The binder covered a mostly helical surface of a Toprim domain-containing protein from a Thermoprotei archaeon, where a hydrophobic patch lay between charged side chains. All structures and binding effects described here were inferred by computation, not observed in experiments.

Target sequence: MPSKRELQISLSELLKDMELDSIVVLVEGAHDCIFLRRAGFNGVVIEVSRKPIIDLAYRLMEKYRNHTIVILTDFDEQGEKKAKRLSGILSELGLKINHRYRKEVRKIARELGVKTIEGLARLYSRL

Starting minibinder, 89 residues: MEESEEEVEELVEELMSRFEKLLERLLDYGESEETLIRAGELFLIMVERKLERRMKDPEERRELMKEVAKRVLEMVREAAEKRRRRKEQ

Predicted structure:
């Protein structure tokens, strides 16, 4: 069983790799964005919860067409449905979706016993 | 270097197949007619950008884009009609 410290290192390494790979991260809300910044991710993060998907698509195609998109909505039933919906629509518009990083973050969340992006903050709570 | 006319035609047909899938997804999710129309606009922007990389003659590119736009508009109108039929049931 990985320790809390081992999970923190794994997540931090994933976030660093994402930053180096020119990734745009889509999150549900402001708390998820705050978490990613506290966890050390300095790349592009976009909140999706309050805007029509078509407005998001416009922005991605205009400003981030050469980036790869990672979807980090929550891992509960609703978050997985959102991820599938976003992935399907955006990929058909020609945007590149990377599914590996979401899969790896889900694995860490599962090991920690949480189903939300914000819940991963437990890995960093004493710092 | 420009790609051959055959390569460009294959790209367009692939993109049109993707647009059909996009419209079906939007219909399945219950999206508005406005969203279907705006998806068509976004698709045309994407197609134009891909063609700019592959066709350097602006006149040829403009004529192909006119053809693509007509097909996209027709597909959007058909999707909007399909949406209305689904709501009536």
């Amino acid at each position: 069983m990985p320790s809390k410290r081992e999970l923190q290192i794994s997540l931090s390494e994933l976030l660093k790799d994402m930053e180096l790979d020119s990734i745009v991260v889509l999150v549900e809300g402001a708390h998820d964005c705050i978490f990613l910044r506290r966890a050390g991710f300095n790349g592009v993060v976009i909140e999706v919860s309050r805007k029509p998907i078509i407005d998001l698509a416009y922005r991605l195609m205009e400003k981030y067409r050469n980036h790869t998109i990672v979807i980090l909505t929550d891992f509960d039933e609703q978050g997985e449905k959102k991820a599938k919906r976003l992935s399907g629509i955006l990929s058909e518009l020609g945007l590149k979706i990377n599914h590996r990083y979401r899969k790896e973050v889900r694995k860490i969340a599962r090991e920690l016993g949480v189903k939300t992006i914000e819940g991963l903050a437990r890995l960093y709570s004493r710092l | 270097m420009e790609e051959s006319e055959e390569e460009v035609e294959e790209l367009v047909e692939e993109l049109m197949s993707r647009f059909e899938k996009l419209l079906e997804r939007l219909l399945d999710y219950g999206e508005s007619e406005e969203t279907l129309i705006r998806a068509g606009e976004l698709f045309l922007i994407m197609v134009e950008r891909k063609l700019e990389r592959r066709m350097k003659d602006p006149e040829e590119r403009r004529e192909l884009m006119k053809e693509v736009a007509k097909r996209v508009l027709e597909m959007v109108r058909e999707a909007a009609e399909k949406r209305r039929r689904r709501k009536e049931q």

The target's patch comprised I54, A57, Y58, M61, I89 and L93, bordered by acidic D55 and E92 and basic R65 and R85. The binder met it with L22 and L26 from its first helix and L42 and M46 from its second. Each design below was made from the parent sequence, meaning the best one found up to that point.

## Design 1

The swap R49→W gave a better predicted binder. On the binder's second helix, R49 had hydrogen-bonded to the backbone of target M61 but sat near the like charge of target R65. Tryptophan packed against both, so the gain may have reflected relief of repulsion, added packing, or both. W49 entered the parent sequence.

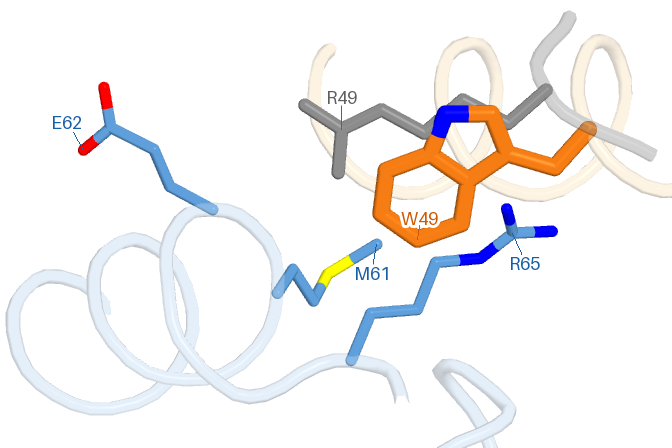
R49→W beside target M61, E62 and R65, with the old side chain in gray, the new one in orange and target residues in blue. These views use one predicted model apiece and draw its polar contacts as dashes; the text follows the consensus of the predictions, so the two can differ.

## Design 2

With R25→T/Y29→E/W49→E, predicted affinity fell. Binder R25 had formed a salt bridge with target E92, Y29 had rested on target R85 and I89, and W49 had covered target M61 and R65. The variant could not be placed reliably, but shrinking all three side chains plausibly removed too much contact. The swaps were dropped.

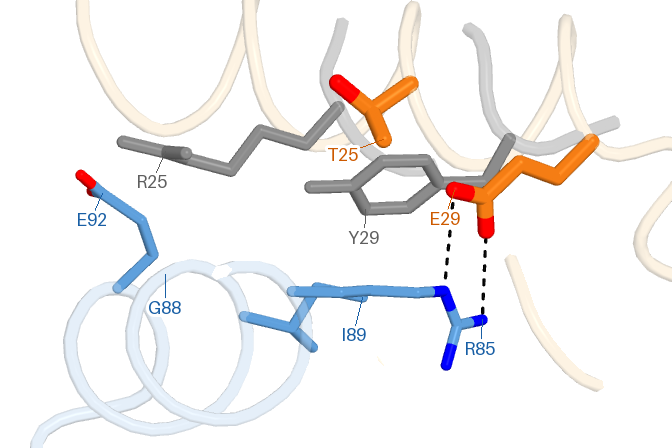
Y29→E and R25→T with target R85, G88, I89 and E92.

## Design 3

R18→K left predicted affinity about the same. Either basic side chain only grazed target E92 from the first helix, and binder K21 lost its packing on that glutamate. The parent sequence kept R18.

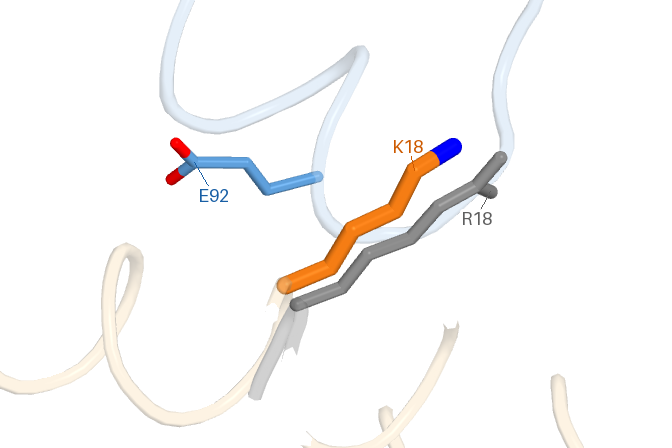
R18→K near target E92.

## Design 4

R18→K/F19→S/I45→V was predicted to stabilize the complex. This time K18 formed a salt bridge with target E92. V45 packed on target M61 as isoleucine had, and position 19 made no lasting target contact before or after. Since R18→K alone had been neutral, the accompanying swaps probably mattered, perhaps by letting the lysine settle differently. All three were carried forward.

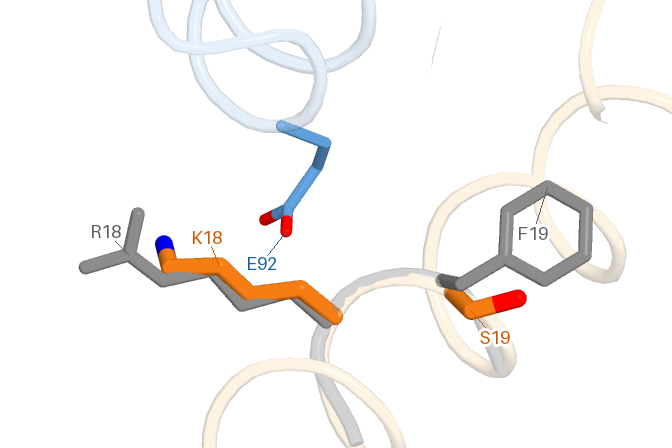
R18→K and F19→S with target E92.

## Design 5

The modelled interaction became far weaker with K18→E/K21→E/E31→L, and the set was discarded. Both lysines had contacted target E92, while binder E31 had paired with target R85. No dependable binding arrangement emerged. The new glutamates would be expected to repel E92, and leucine could not supply the charge that had complemented R85.

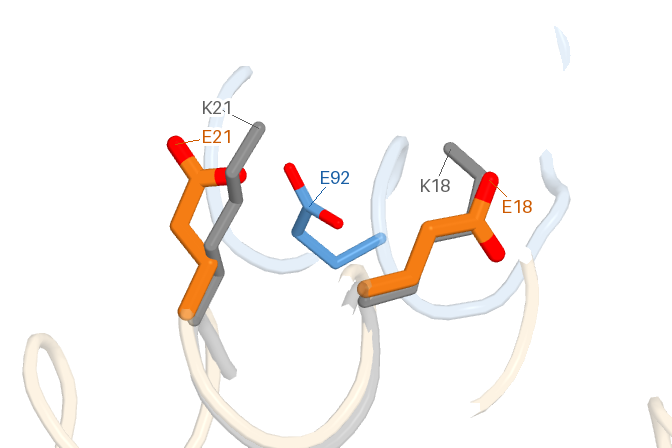
K18→E and K21→E near target E92, with the variant laid onto the parent's pose.

## Design 6

Predicted affinity rose with K21→R/Y29→D. R21 kept the lysine's packing on target E92 and added a salt bridge. D29 gave up the tyrosine's contact with target I89 but stayed against target R85, now also as a charge partner. Each swap thus complemented a charge at the patch's border, although their contributions could not be separated. Both joined the parent sequence.

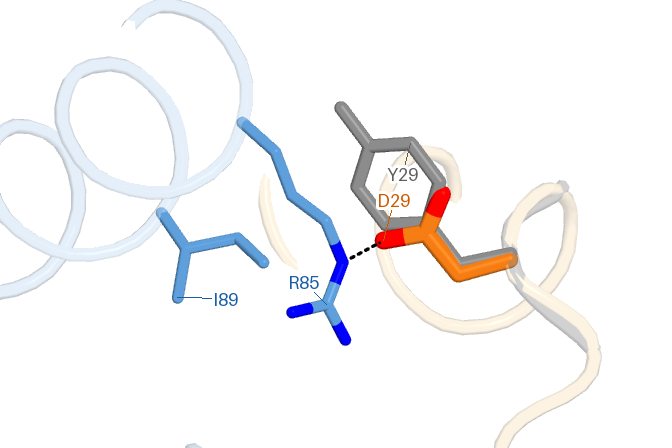
Y29→D with target R85 and I89.

## Design 7

W49→N made no appreciable difference to predicted binding. Tryptophan had lain against target M61 and R65, whereas asparagine merely brushed R65. The large ring therefore seemed dispensable, suggesting that the gain in design 1 came mainly from removing a positive charge beside R65. W49 was retained.

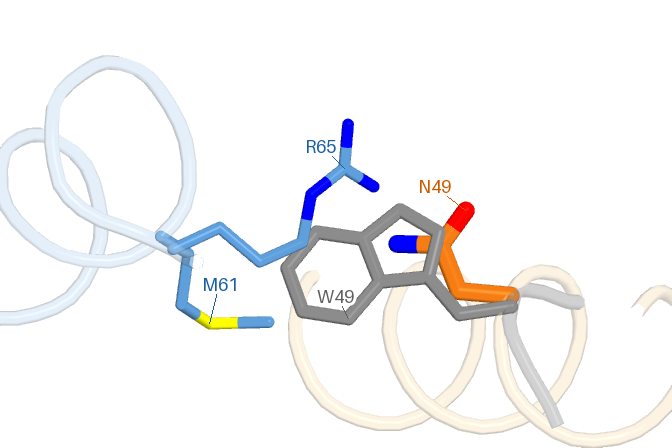
W49→N beside target M61 and R65.

## Design 8

After K70→E, the modelled interaction was essentially unchanged. Position 70 lay on the binder's third helix and had no steady contact with the target in either form, which probably explained why a charge reversal was tolerated. The swap was not kept.

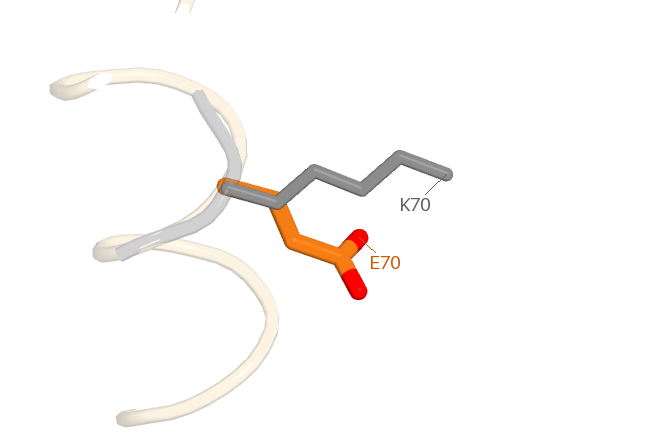
K70→E, with no target residue close enough to be drawn.

## Design 9

S4→G/F43→V/W49→N produced a poorer predicted binder and was set aside. Loop position 4 stayed clear of the target. F43 had lightly touched target E92 and L93, valine reached only L93, and N49 packed on target R65 alone. Elsewhere, target E92 lost its salt bridge to binder K18 and its packing with R21. Because W49→N alone had been neutral, suspicion fell on the other swaps, particularly F43→V, which may have shifted the binder's helices.

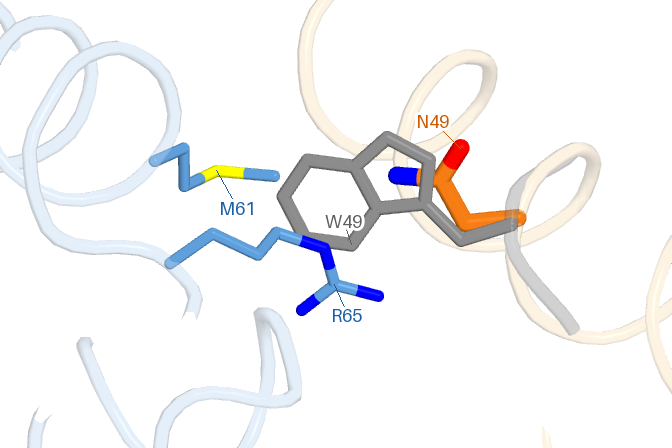
The W49→N swap of this design, with target M61 and R65.

## Design 10

L22→R/D29→Y/L42→Y was predicted to destabilize the complex severely. Binder L22 had packed on target I89, E92 and L93, and L42 had nestled among target I54, A57, Y58, M61 and L93. The variant's position on the target was uncertain. A charge and a bulky phenol probably fitted these largely hydrophobic sites badly, while D29→Y removed a charge partner of target R85. The parent sequence stood.

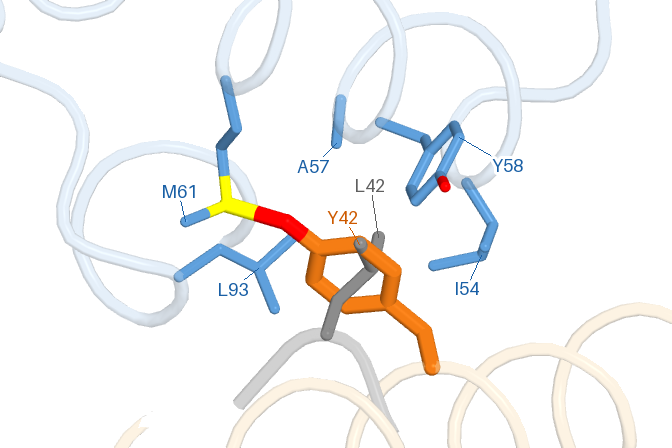
L42→Y among target I54, A57, Y58, M61 and L93.

## Design 11

K18→R/R25→L/F43→V was expected to hurt binding and was not adopted. R18 kept the salt bridge to target E92 and added a hydrogen bond to its backbone. L25 still packed on target G88 and I89 and gained a backbone hydrogen bond to target R85, but could not pair with E92. V43 made no steady target contact. Although binder L42 gained a backbone hydrogen bond to target Y58, binder D29 and E31 both lost their salt bridges to R85. The lost charge pairs may have outweighed the new hydrogen bonds.

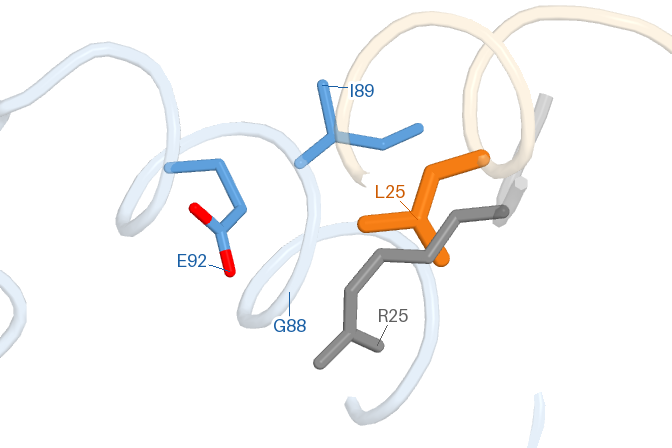
R25→L with target G88, I89 and E92.

## Design 12

Predicted affinity fell sharply with A39→V/F43→K/R53→L. On the second helix, A39 had skimmed target I54 and L93, F43 had skimmed target E92 and L93, and R53 had made no lasting contact. Those slight contacts did not explain so large a loss, and no reliable complex was obtained. Crowding at 39 or a poorly accommodated charge at 43 was possible. None of the swaps was kept.

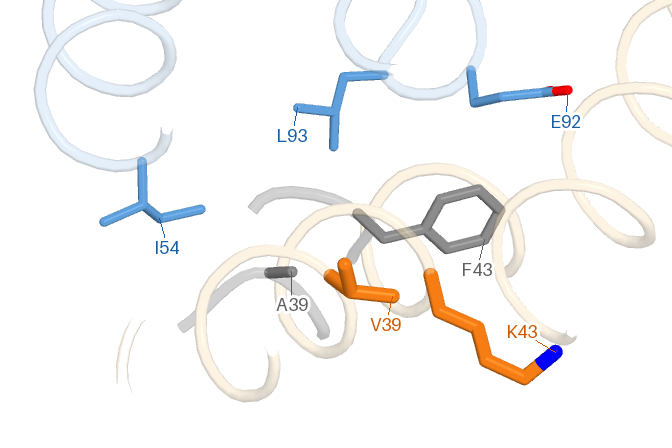
F43→K and A39→V near target I54, E92 and L93, with the variant superimposed on the parent's pose.

## Design 13

R21→P/E31→P/A39→T gave a far poorer predicted binder, which was discarded. The swaps removed the side chains that had paired with target E92 and R85 from positions 21 and 31, and enlarged the alanine next to target I54 and L93. The binding geometry was left unresolved. Proline lacks a backbone amide hydrogen, so P21 may also have disrupted the first helix.

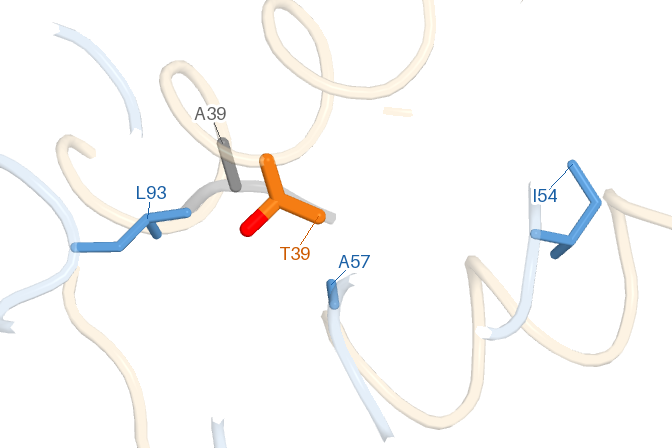
A39→T with target I54, A57 and L93.

## Design 14

With D29→G/E31→R/R38→K, the modelled interaction grew much weaker. Binder D29 and E31 had both paired with target R85, while R38 had bridged to target D55 and packed on target I54 and Y58. The variant had no trustworthy placement, but removing both acids and adding an arginine probably turned attraction to R85 into repulsion. The effect of the milder R38→K was not isolated, and the parent sequence was unchanged.

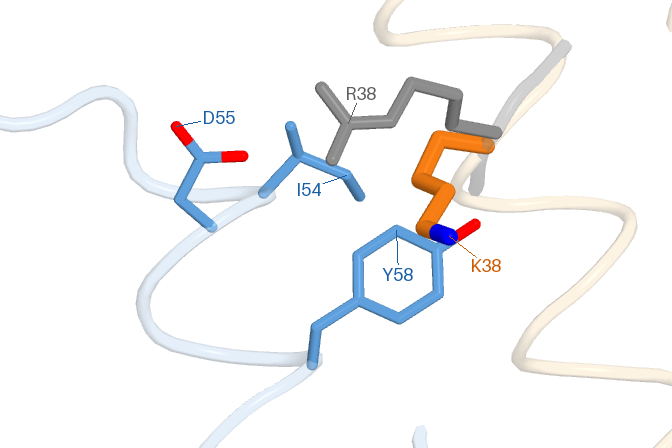
R38→K near target I54, D55 and Y58, with the variant overlaid on the parent's pose.

## Design 15

E3→L/R53→E/L73→K was expected to help binding, and all three swaps were carried forward. Position 3, in a loop, and position 73, on the third helix, made no steady target contact before or after. Unlike the arginine it replaced, E53 just reached target R65, while binder R38 lost its packing on target Y58. A more favorable charge near R65 was a plausible contributor, but the contacts did not clearly account for the gain.

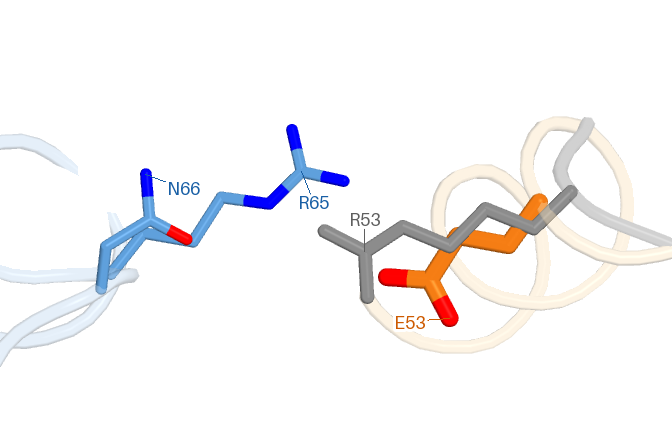
R53→E with target R65 and N66.

## Design 16

A large drop in predicted affinity followed L26→R/R38→Y/L42→F. Binder L26 had rested on target I89, R38 had paired with target D55, and L42 had fitted against target I54, A57, Y58 and M61. The new complex could not be modelled with confidence. A charge facing I89, a missing salt bridge and aromatic crowding could each have contributed. The swaps were rejected.

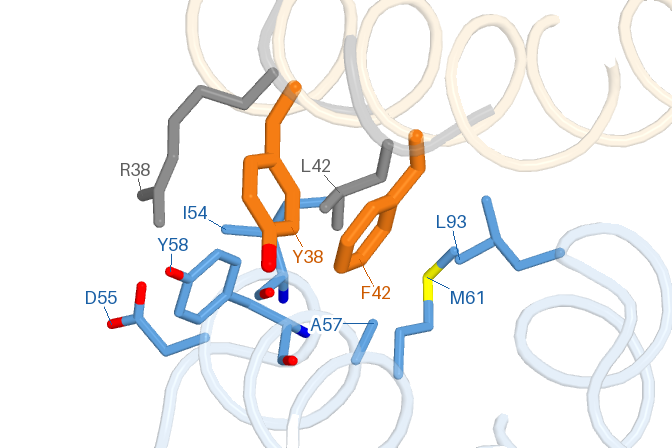
L42→F and R38→Y by target I54, D55, A57, Y58, M61 and L93, with the variant laid onto the parent's pose.

## Design 17

K18→R/M46→R/W49→R weakened the modelled interaction and was not retained. R18 kept only the salt bridge to target E92, losing the lysine's packing there and its hydrogen bond to the target S91 backbone. R46 preserved methionine's contact with target L93 and added target G94 and the E92 backbone. R49 again hydrogen-bonded to the target M61 backbone, close to positive R65. Binder R25 regained its bridge to E92 and R38 its contact with target Y58, but L42 left target I54 and V45 left M61. Renewed repulsion and lost hydrophobic packing probably outweighed the additions.

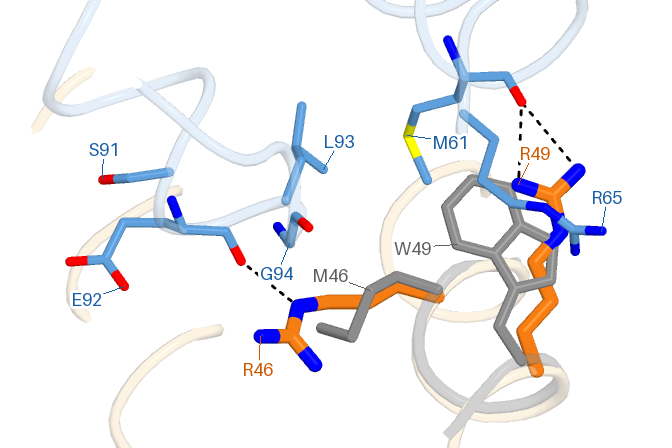
M46→R and W49→R with target M61, R65, S91, E92, L93 and G94.

## Design 18

R21→Y/R25→K/E31→F was predicted to destabilize the complex greatly. Binder R21 and E31 had formed salt bridges with target E92 and R85, respectively, and R25 had lain across target G88 and I89. No convincing bound arrangement was found, perhaps because aromatic rings could not replace the two charge pairs. The parent sequence was kept.

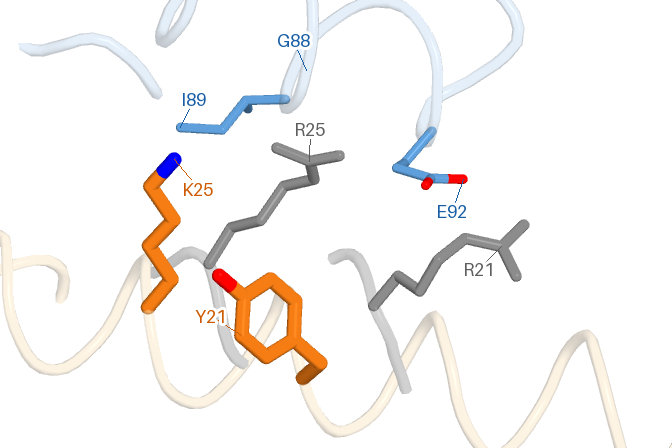
R25→K and R21→Y near target G88, I89 and E92, with the variant superimposed on the parent's pose.

## The resulting binder

Design 15 was the best overall, a far better predicted binder than the start, with a confidently modelled interface. It carried E3→L/R18→K/F19→S/K21→R/Y29→D/I45→V/R49→W/R53→E/L73→K.

Final sequence: MELSEEEVEELVEELMSKSERLLERLLDDGESEETLIRAGELFLVMVEWKLEERMKDPEERRELMKEVAKRVKEMVREAAEKRRRRKEQ

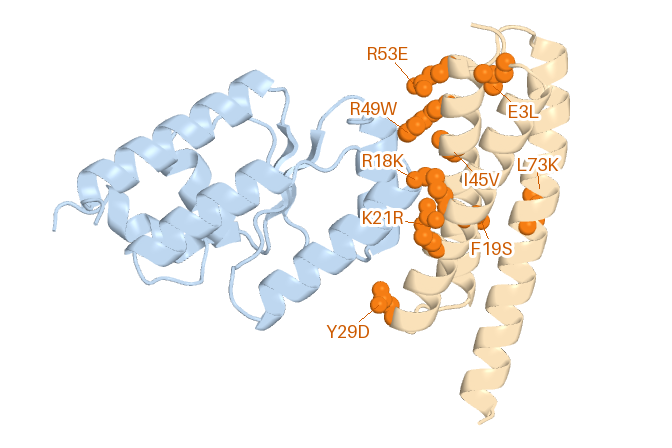
The whole final complex, with the target in pale blue, the binder in pale orange and side chains that differ from the start as orange spheres.

The predictions favored an aliphatic center: binder L22 and L26 against target I89, L42 among target I54, A57, Y58 and M61, V45 on M61, and M46 on target L93. Around it they favored complementary charges, with basic K18 and R21 facing target E92, acidic D29 and E31 facing target R85, and R38 facing target D55. The long side chain of binder R25 covered target G88 and I89. Beside target R65, position 49 did best uncharged, with tryptophan and asparagine about equal.

The predictions disfavored like charges near target E92, R85 or R65, charged or aromatic replacements for the central leucines, and prolines at the interface. Designs that altered binder A39 or F43 also fared worse, although those residues scarcely met the target. Most of these cautions came from swaps made together, so they applied more securely to the combinations than to any single residue.